# Editing a nanobody against a Cellvibrionales ferredoxin

The target is a ferredoxin from Cellvibrionales: MIFHQVIELTKLANNKASVANLNGNEILVGVTNKGYFAVENNCPHQNKPLCGGRIRHGHISCPVHGMRFNLETGSPVGQLTNKSIKVYDARVNGDWLEVGELDE

The starting nanobody, numbered sequentially rather than by an antibody scheme: QVQLVESGGGLVRTGGSLRLSCAASGSDANPFRMKWYRQAPGLQREWIATIFSDGTIRYASSVEGRFTGSRENEETVYLYLNNLEPEDTAVYYCEVRENMFGPSYWGQGTQVTVSS

Computed backbone of the complex, before any changes:
Amino acid sequence: MIFHQVIELTKLANNKASVANLNGNEILVGVTNKGYFAVENNCPHQNKPLCGGRIRHGHISCPVHGMRFNLETGSPVGQLTNKSIKVYDARVNGDWLEVGELDE
Amino acid sequence: QVQLVESGGGLVRTGGSLRLSCAASGSDANPFRMKWYRQAPGLQREWIATIFSDGTIRYASSVEGRFTGSRENEETVYLYLNNLEPEDTAVYYCEVRENMFGPSYWGQGTQVTVSS
Repeated sequence: MIFHQVIELTKLANNKASVANLNGNEILVGVTNKGYFAVENNCPHQNKPLCGGRIRHGHISCPVHGMRFNLETGSPVGQLTNKSIKVYDARVNGDWLEVGELDE
Repeated sequence: QVQLVESGGGLVRTGGSLRLSCAASGSDANPFRMKWYRQAPGLQREWIATIFSDGTIRYASSVEGRFTGSRENEETVYLYLNNLEPEDTAVYYCEVRENMFGPSYWGQGTQVTVSS
């Protein structure tokens, strides 16, 4: 599986999303007590950015409408929508967080 | 250190069923995200399913509806193979990556052979 360097680990803060680029696509990356995450920077409800959303208990809230998504699975919380956010595979390699496709 | 053991493969006829299992072991037994792959002779490895730590599962379109995954506990997952066809003949592997540190861990695989 192919992984790409996306951000230096020193730029990550606990429970805070950072914006990074993966092959021309804007993604959110970060670390929680559950591990590292990498997800698309888009809330599917109205295609608004997820950056700036609050992270609690392994979930991110969309800053526009407050919809919450599981950072491991991409799944929405509750029954208001069926649309998930795309989740990537993330790993540490040296001083970098690397990201690759999850479902390959 | 994570060790993986797949089991449950065998020879079955077309239309048959098998249950595969993947057991991960390590010093800190937390749920692992686990993936199932298969590789038929002469083909590239094919992603089959991802079983997340919370039991949520995603499937490849090629097997959706016929294969069902489940998480038995924090360290063990199953893959139920139903309505098997000769094209499902492959070595089935599980893969785990614990909490974004270190490399992928793979088992040695379990052979599934589907006869006509």

All structures and binding changes here come from a computer model's assessment of predicted interfaces, not from measurement.

1. What happens with Pro31 to Phe, Ser53 to Thr, Met100 to Leu and Phe101 to Thr? Pro31 has no steady contact, Ser53 hydrogen-bonds to target Glu72, Met100 rests on target Tyr36, and Phe101 on target Tyr36 and Val92. The combination is inferior by the score, so the start remains the baseline. The model cannot place the variant confidently, and no single edit can be blamed.

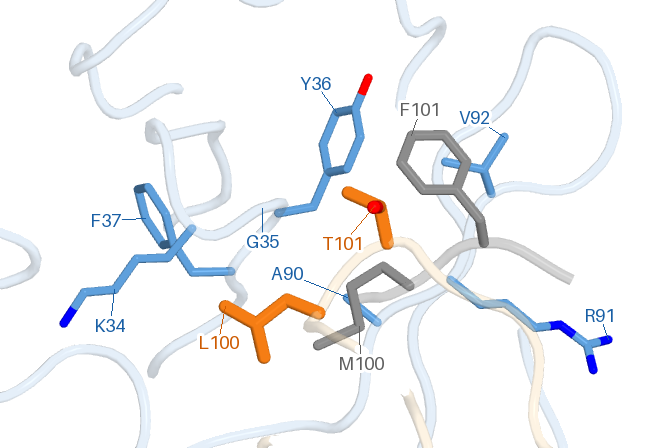
Met100 to Leu and Phe101 to Thr near target Tyr36 and Val92, with old side chains gray, new ones orange and target residues blue. Throughout, dashed lines are the polar contacts of just the one model drawn; the description keeps to bonds found in a majority of the models.

2. How do Thr56 to Tyr, Arg58 to Thr, Arg97 to Lys and Phe101 to Ala fare? Thr56 grazes target Thr73, Arg58 and Arg97 form salt bridges with target Asp103 and Asp89 respectively, and Phe101 lies against target Tyr36 and Val92. The set is predicted to be very damaging. No reliable pose emerges, perhaps because both arginines are altered at once.

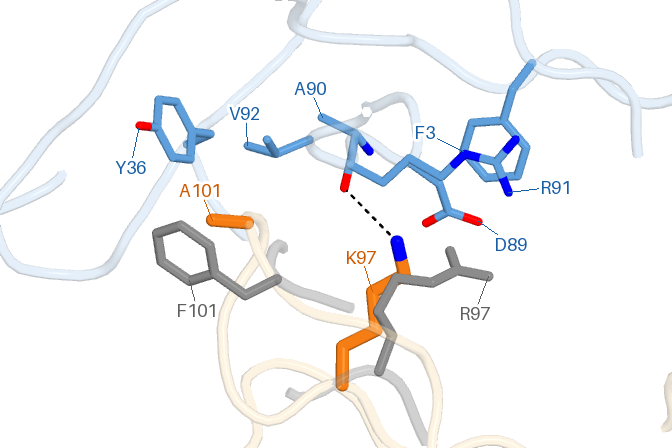
Arg97 to Lys and Phe101 to Ala, with target Tyr36, Asp89 and Val92.

3. What does Asn99 to Leu do in CDR3? The asparagine brushes target Lys34, Gly35 and Tyr36. Leucine is superior by the score and joins the baseline. It touches Lys34 and Gly35 only lightly, so contacts explain little, though a nonpolar side chain may be easier to shield from water here.

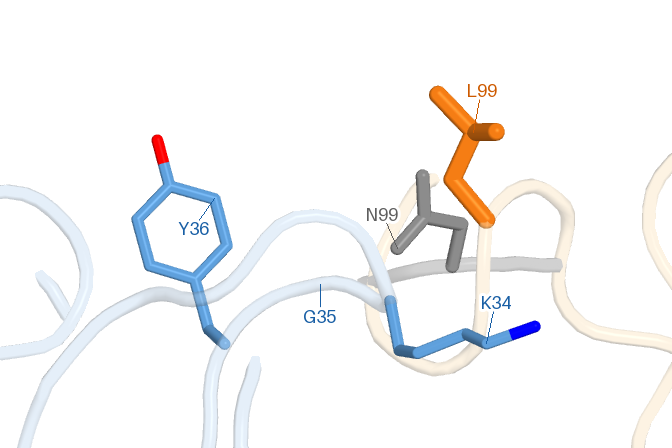
Asn99 to Leu beside target Lys34, Gly35 and Tyr36.

4. What about its neighbour, Met100 to Leu? In the current baseline, the methionine only skims target Lys34. The edit is predicted to be advantageous and is kept. Leu100 lightly touches target Thr32, Gly35, Tyr36 and Val92, while binder Arg58 loses a hydrogen bond to the backbone of target Thr73. The less flexible leucine may settle more readily on this patch.

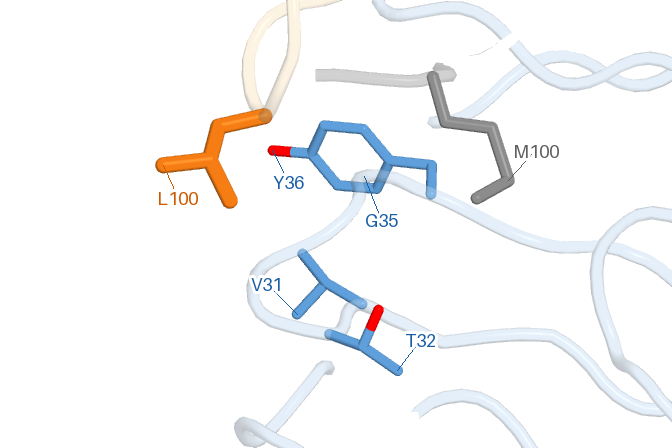
Met100 to Leu near target Thr32, Gly35 and Tyr36, with the old binder laid onto the new pose.

5. What comes of Arg33 to Asn, Phe52 to His, Arg97 to Gln and Gly102 to Asp? Both arginines pair with target Asp89, Phe52 covers target Glu72, Thr73 and Leu102, and Gly102 grazes target Arg91. The variant is far inferior by the score. Its placement is uncertain, but removing two positive charges and adding a negative one probably suits this acidic surface poorly.

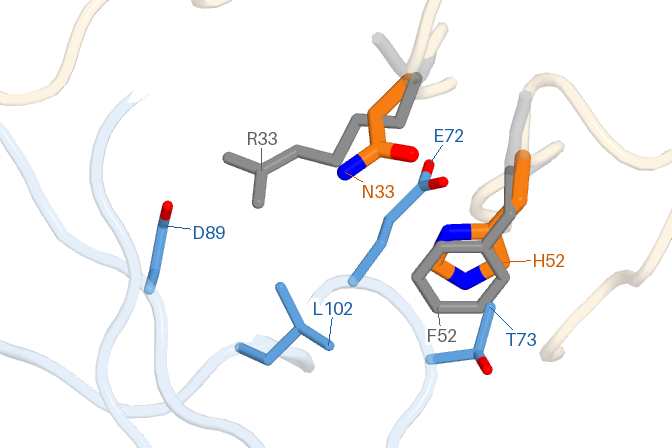
Phe52 to His and Arg33 to Asn, laid onto the earlier pose near target Glu72, Thr73, Asp89 and Leu102.

6. Does Thr56 to Ser matter? This CDR2 threonine now has no lasting target contact. The edit is predicted to be tolerated, with no real change, and the baseline stays. Serine just reaches target Thr73, and the missing methyl group seems unimportant.

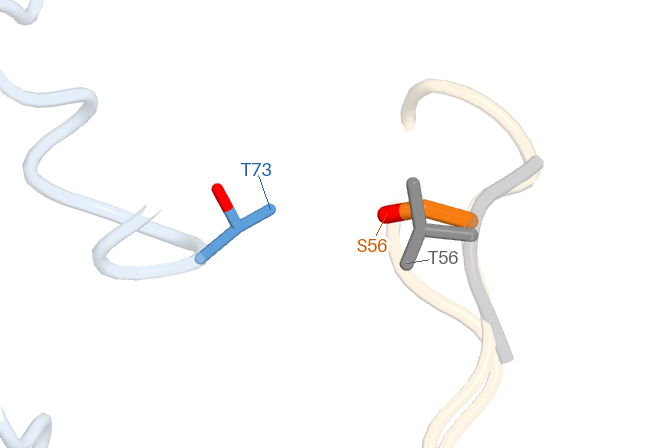
Thr56 to Ser beside target Thr73.

7. And Ser53 to Ala? The serine hydrogen-bonds to target Glu72 through both backbone and side chain. Alanine is predicted to be severely damaging. The model finds no dependable pose, and since only a hydroxyl is removed, its bond to the glutamate is likely an important anchor.

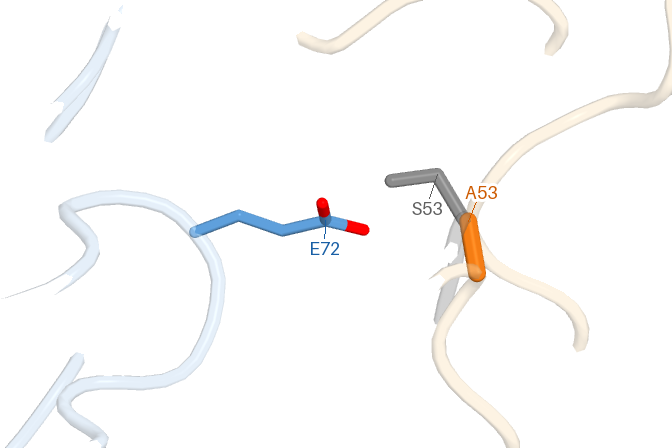
Ser53 to Ala beside target Glu72.

8. Where do Phe32 to His, Lys35 to Leu, Thr50 to His and Phe101 to Tyr lead? Phe32 and Thr50 lack steady contacts, Phe101 brushes target Val92, and Lys35 bonds to target Asp89 and the backbone of target Leu102. By the score, the result is greatly inferior. It cannot be docked with confidence. Leucine can make neither of the lysine's bonds, though the other edits may contribute.

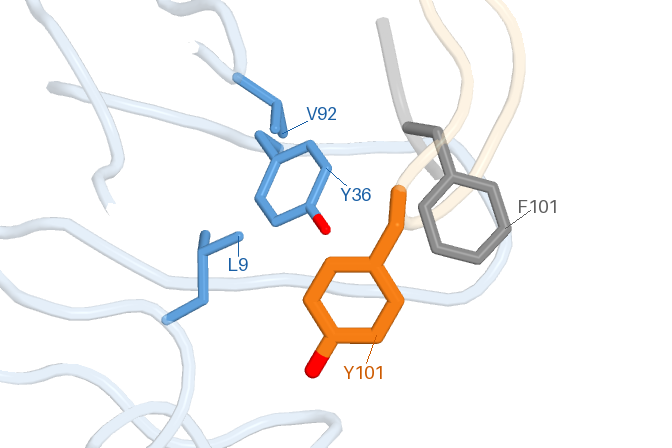
Phe101 to Tyr near target Leu9, Tyr36 and Val92.

9. How does Lys35 to His fare alone? The lysine supplies the salt bridge to target Asp89 and the hydrogen bond to target Leu102. The swap is predicted to be highly damaging. No convincing pose remains, probably because histidine is shorter and mostly uncharged, making it a poor link between those partners.

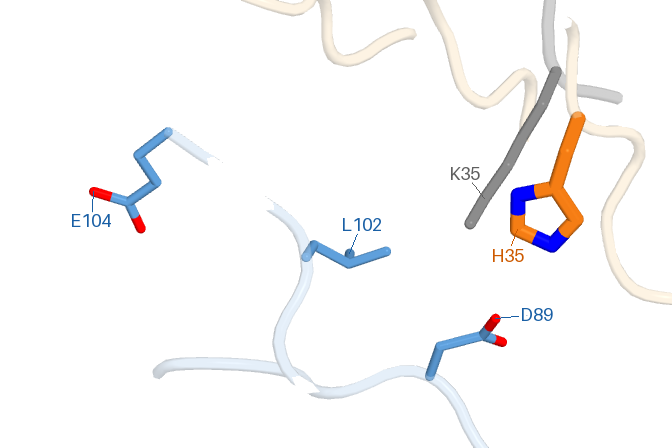
Lys35 to His with target Asp89, Leu102 and Glu104.

10. What follows from Phe32 to Val, Arg33 to Lys and Phe101 to Gln? Phe32 makes no steady contact, Arg33 pairs with target Asp89 and leans on target Leu102, and Phe101 skims target Val92. The trio is far inferior by the score. Lys33 keeps the salt bridge but not the packing, Val32 grazes target Glu72, and Gln101 has no steady partner. Preserving the charge pair is apparently not enough.

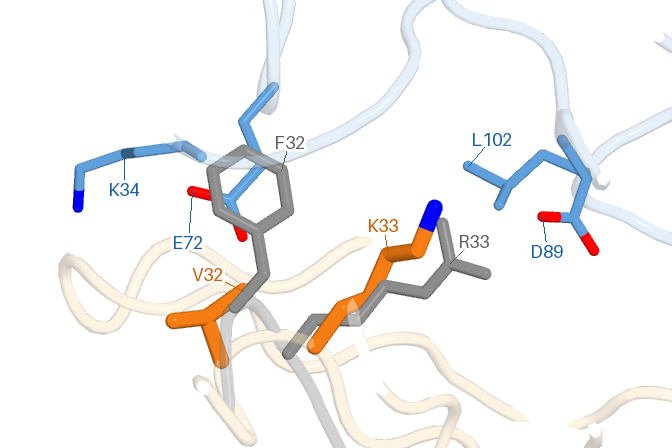
Arg33 to Lys and Phe32 to Val, with target Glu72, Asp89 and Leu102.

11. What is the effect of Phe32 to Leu, Ser53 to Asn and Phe101 to Tyr? Of the three, only Ser53 is firmly engaged, with target Glu72, while Phe101 lightly meets target Val92. Together the edits are predicted to be very damaging. The pose is unresolved. Asparagine may not match the hydroxyl's bonding geometry, but its effect is not isolated.

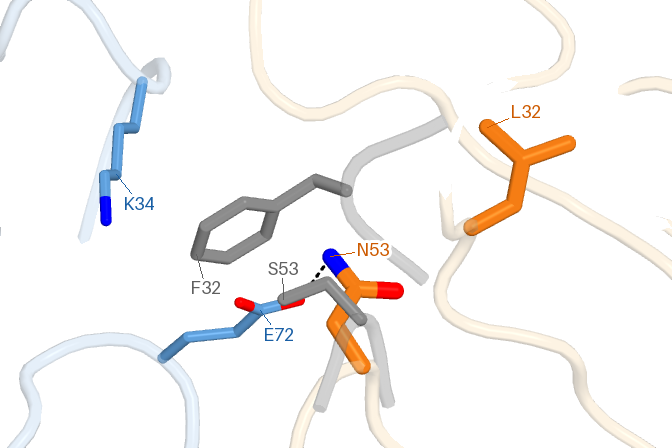
Ser53 to Asn and Phe32 to Leu near target Lys34 and Glu72.

12. What does Phe32 to Asn do by itself? This CDR1 ring has no steady contact with the target. The variant is far inferior by the score and has no trustworthy pose. Target contacts do not explain this. The ring may support the binder's own loops, which could also bear on rounds 8, 10 and 11.

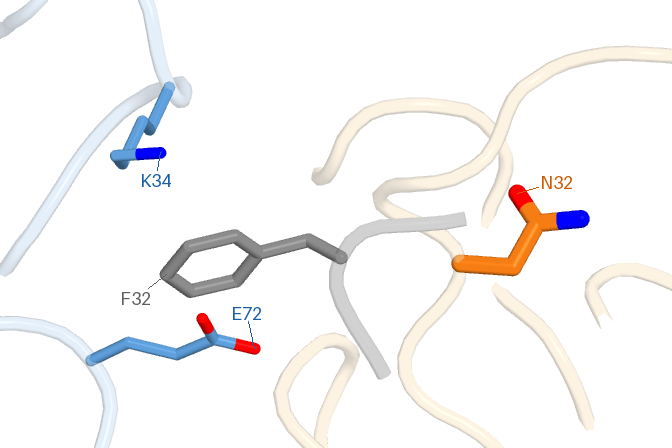
Phe32 to Asn near target Lys34 and Glu72.

13. How do Ser53 to Thr, Thr56 to Ser and Phe101 to Thr combine? Ser53 holds target Glu72, Thr56 has no steady partner, and Phe101 grazes target Val92. The set is predicted to be strongly advantageous and becomes the baseline. Thr53 keeps both hydrogen bonds and also packs against Glu72, plausibly through its added methyl. Ser56 brushes target Thr73, Thr101 brushes target Tyr36 and Val92, and binder Leu99 loses its packing on target Lys34. Ser56 alone was neutral, which points toward the new threonines without separating them.

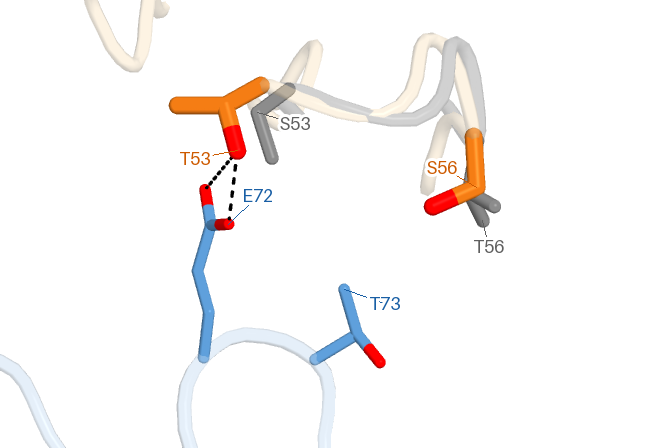
Ser53 to Thr and Thr56 to Ser beside target Glu72 and Thr73.

14. Does Ile57 to Thr make a difference? The isoleucine sits in CDR2 without a steady target contact. Threonine is superior by the score and is carried forward. It makes no contact either, but binder Lys35 gains a hydrogen bond to the backbone of target Glu104, so the benefit may be indirect.

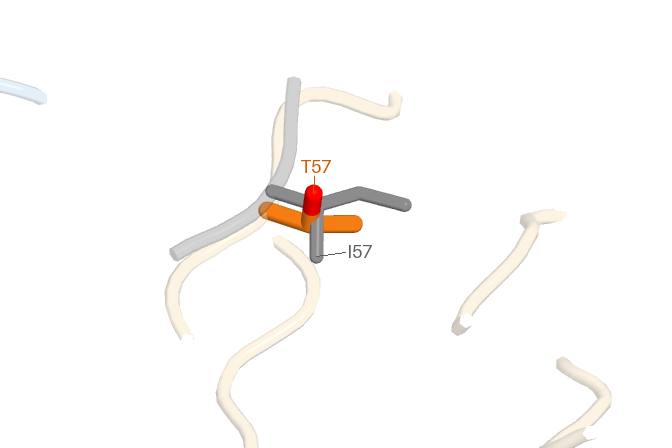
Ile57 to Thr, with no target residue close enough to draw.

15. What about Asp28 to Asn, Pro31 to Phe, Glu98 to Asp and Pro103 to Leu? None of these CDR1 and CDR3 residues steadily touches the target. The group is predicted to be advantageous, and all four enter the baseline. Phe31 packs against target Lys34 and Leu103 grazes target Val92, while the other two stay unengaged. A ring can lie well along lysine's hydrocarbon stem, but the credit cannot be divided.

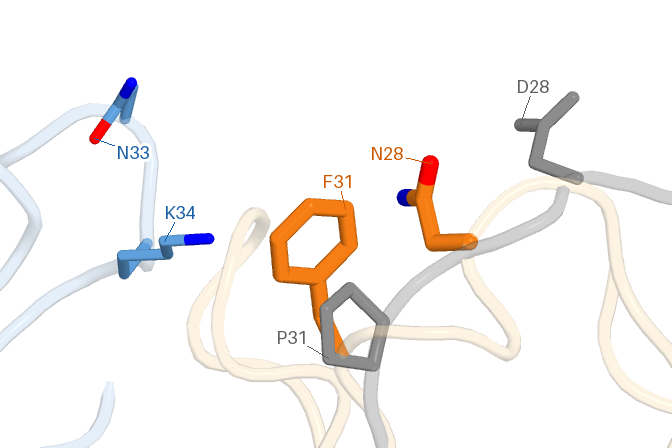
Pro31 to Phe and Asp28 to Asn near target Asn33 and Lys34.

16. How do Asn30 to Arg, Phe32 to Tyr and Thr101 to Gln compare? Only Thr101 touches the target, lightly, at Tyr36 and Val92. They are predicted to be tolerated, about level with the baseline, and are not kept. Gln101 makes the same light contacts, Arg30 and Tyr32 make none, and binder Leu100 stops packing on target Lys34. Tyrosine probably preserves the ring's supporting role.

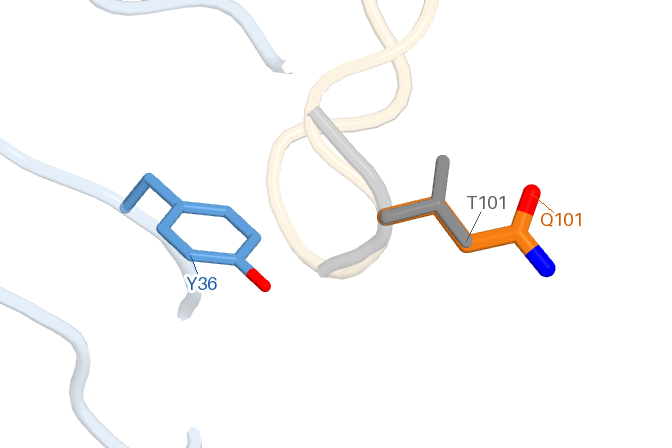
Thr101 to Gln beside target Tyr36.

17. What results from Phe31 to His, Arg33 to Leu, Phe52 to Tyr and Asp54 to Glu? Phe31 rests on target Lys34, Arg33 pairs with target Asp89, Phe52 covers target Glu72, Thr73 and Leu102, and Asp54 skims target Asn70 and Thr73. The score rates the variant far inferior. Its position is uncertain, and the loss of Arg33's charge is one plausible cause among several.

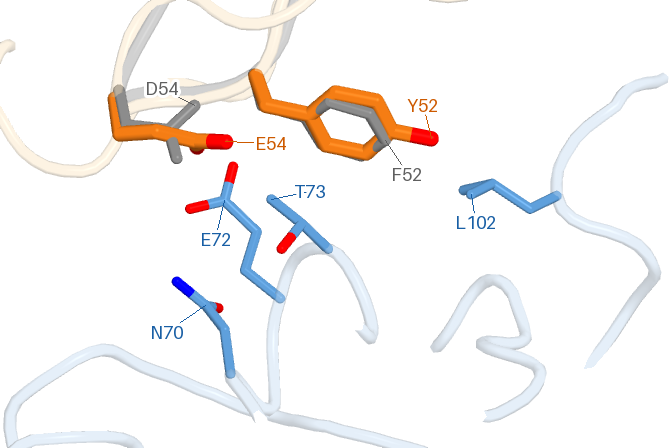
Phe52 to Tyr and Asp54 to Glu, laid onto the earlier pose near target Asn70, Glu72, Thr73 and Leu102.

18. What do Asn28 to Gly, Asn30 to Glu, Phe32 to Trp and Met34 to Arg change? All four lie in CDR1 without steady target contacts. The set is predicted to be tolerated, with no clear gain, so the baseline stands. The new residues also stay out of the interface, and tryptophan again suggests that a large ring suffices at position 32.

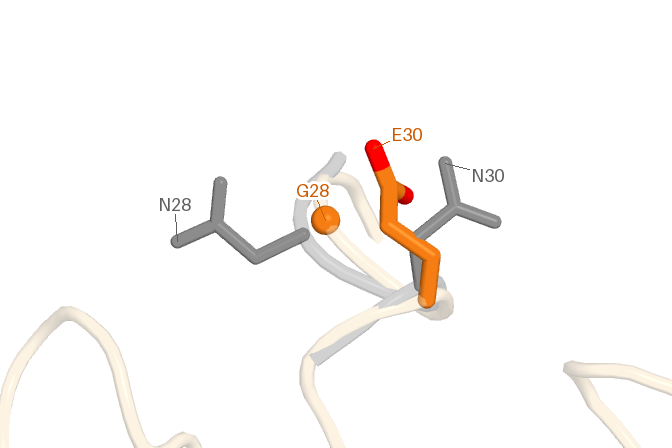
Asn28 to Gly and Asn30 to Glu, with no target residue near enough to show.

The best design comes from round 15 and is far superior to the start by the score, with a confidently predicted interface: QVQLVESGGGLVRTGGSLRLSCAASGSNANFFRMKWYRQAPGLQREWIATIFTDGSTRYASSVEGRFTGSRENEETVYLYLNNLEPEDTAVYYCEVRDLLTGLSYWGQGTQVTVSS

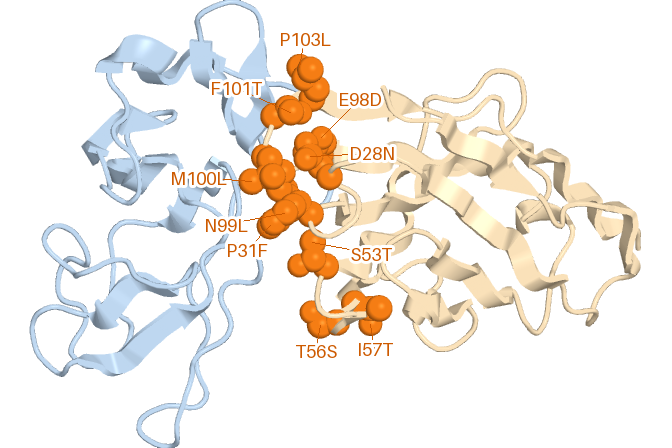
The final complex, with the target pale blue, the binder pale orange and side chains that differ from the start as orange spheres.

This design contains all four edits from round 1, so their predicted effect appears to depend on the surrounding sequence.

The predictions favor positive side chains facing the target's aspartates: binder Arg33, Lys35 and Arg97 around Asp89, and Arg58 at Asp103. Target Glu72 calls for a small hydroxyl-bearing residue at binder position 53, with threonine in the best design. Binder Tyr37, Trp47 and Phe52 supply aromatic packing along target Leu102 to Glu104, and binder Phe31 and Leu100 cover target Lys34. In CDR3, leucine is favored at 99 and 100, and the backbones of Leu99 and Gly102 hydrogen-bond to target Tyr36 and Val92.

The clearest things to avoid in the model are removing the hydroxyl at binder position 53, replacing Lys35, and giving up the large ring at 32, even though it makes no steady target contact. Edits to the three arginines appeared only in losing combinations, so the predictions favor leaving them in place.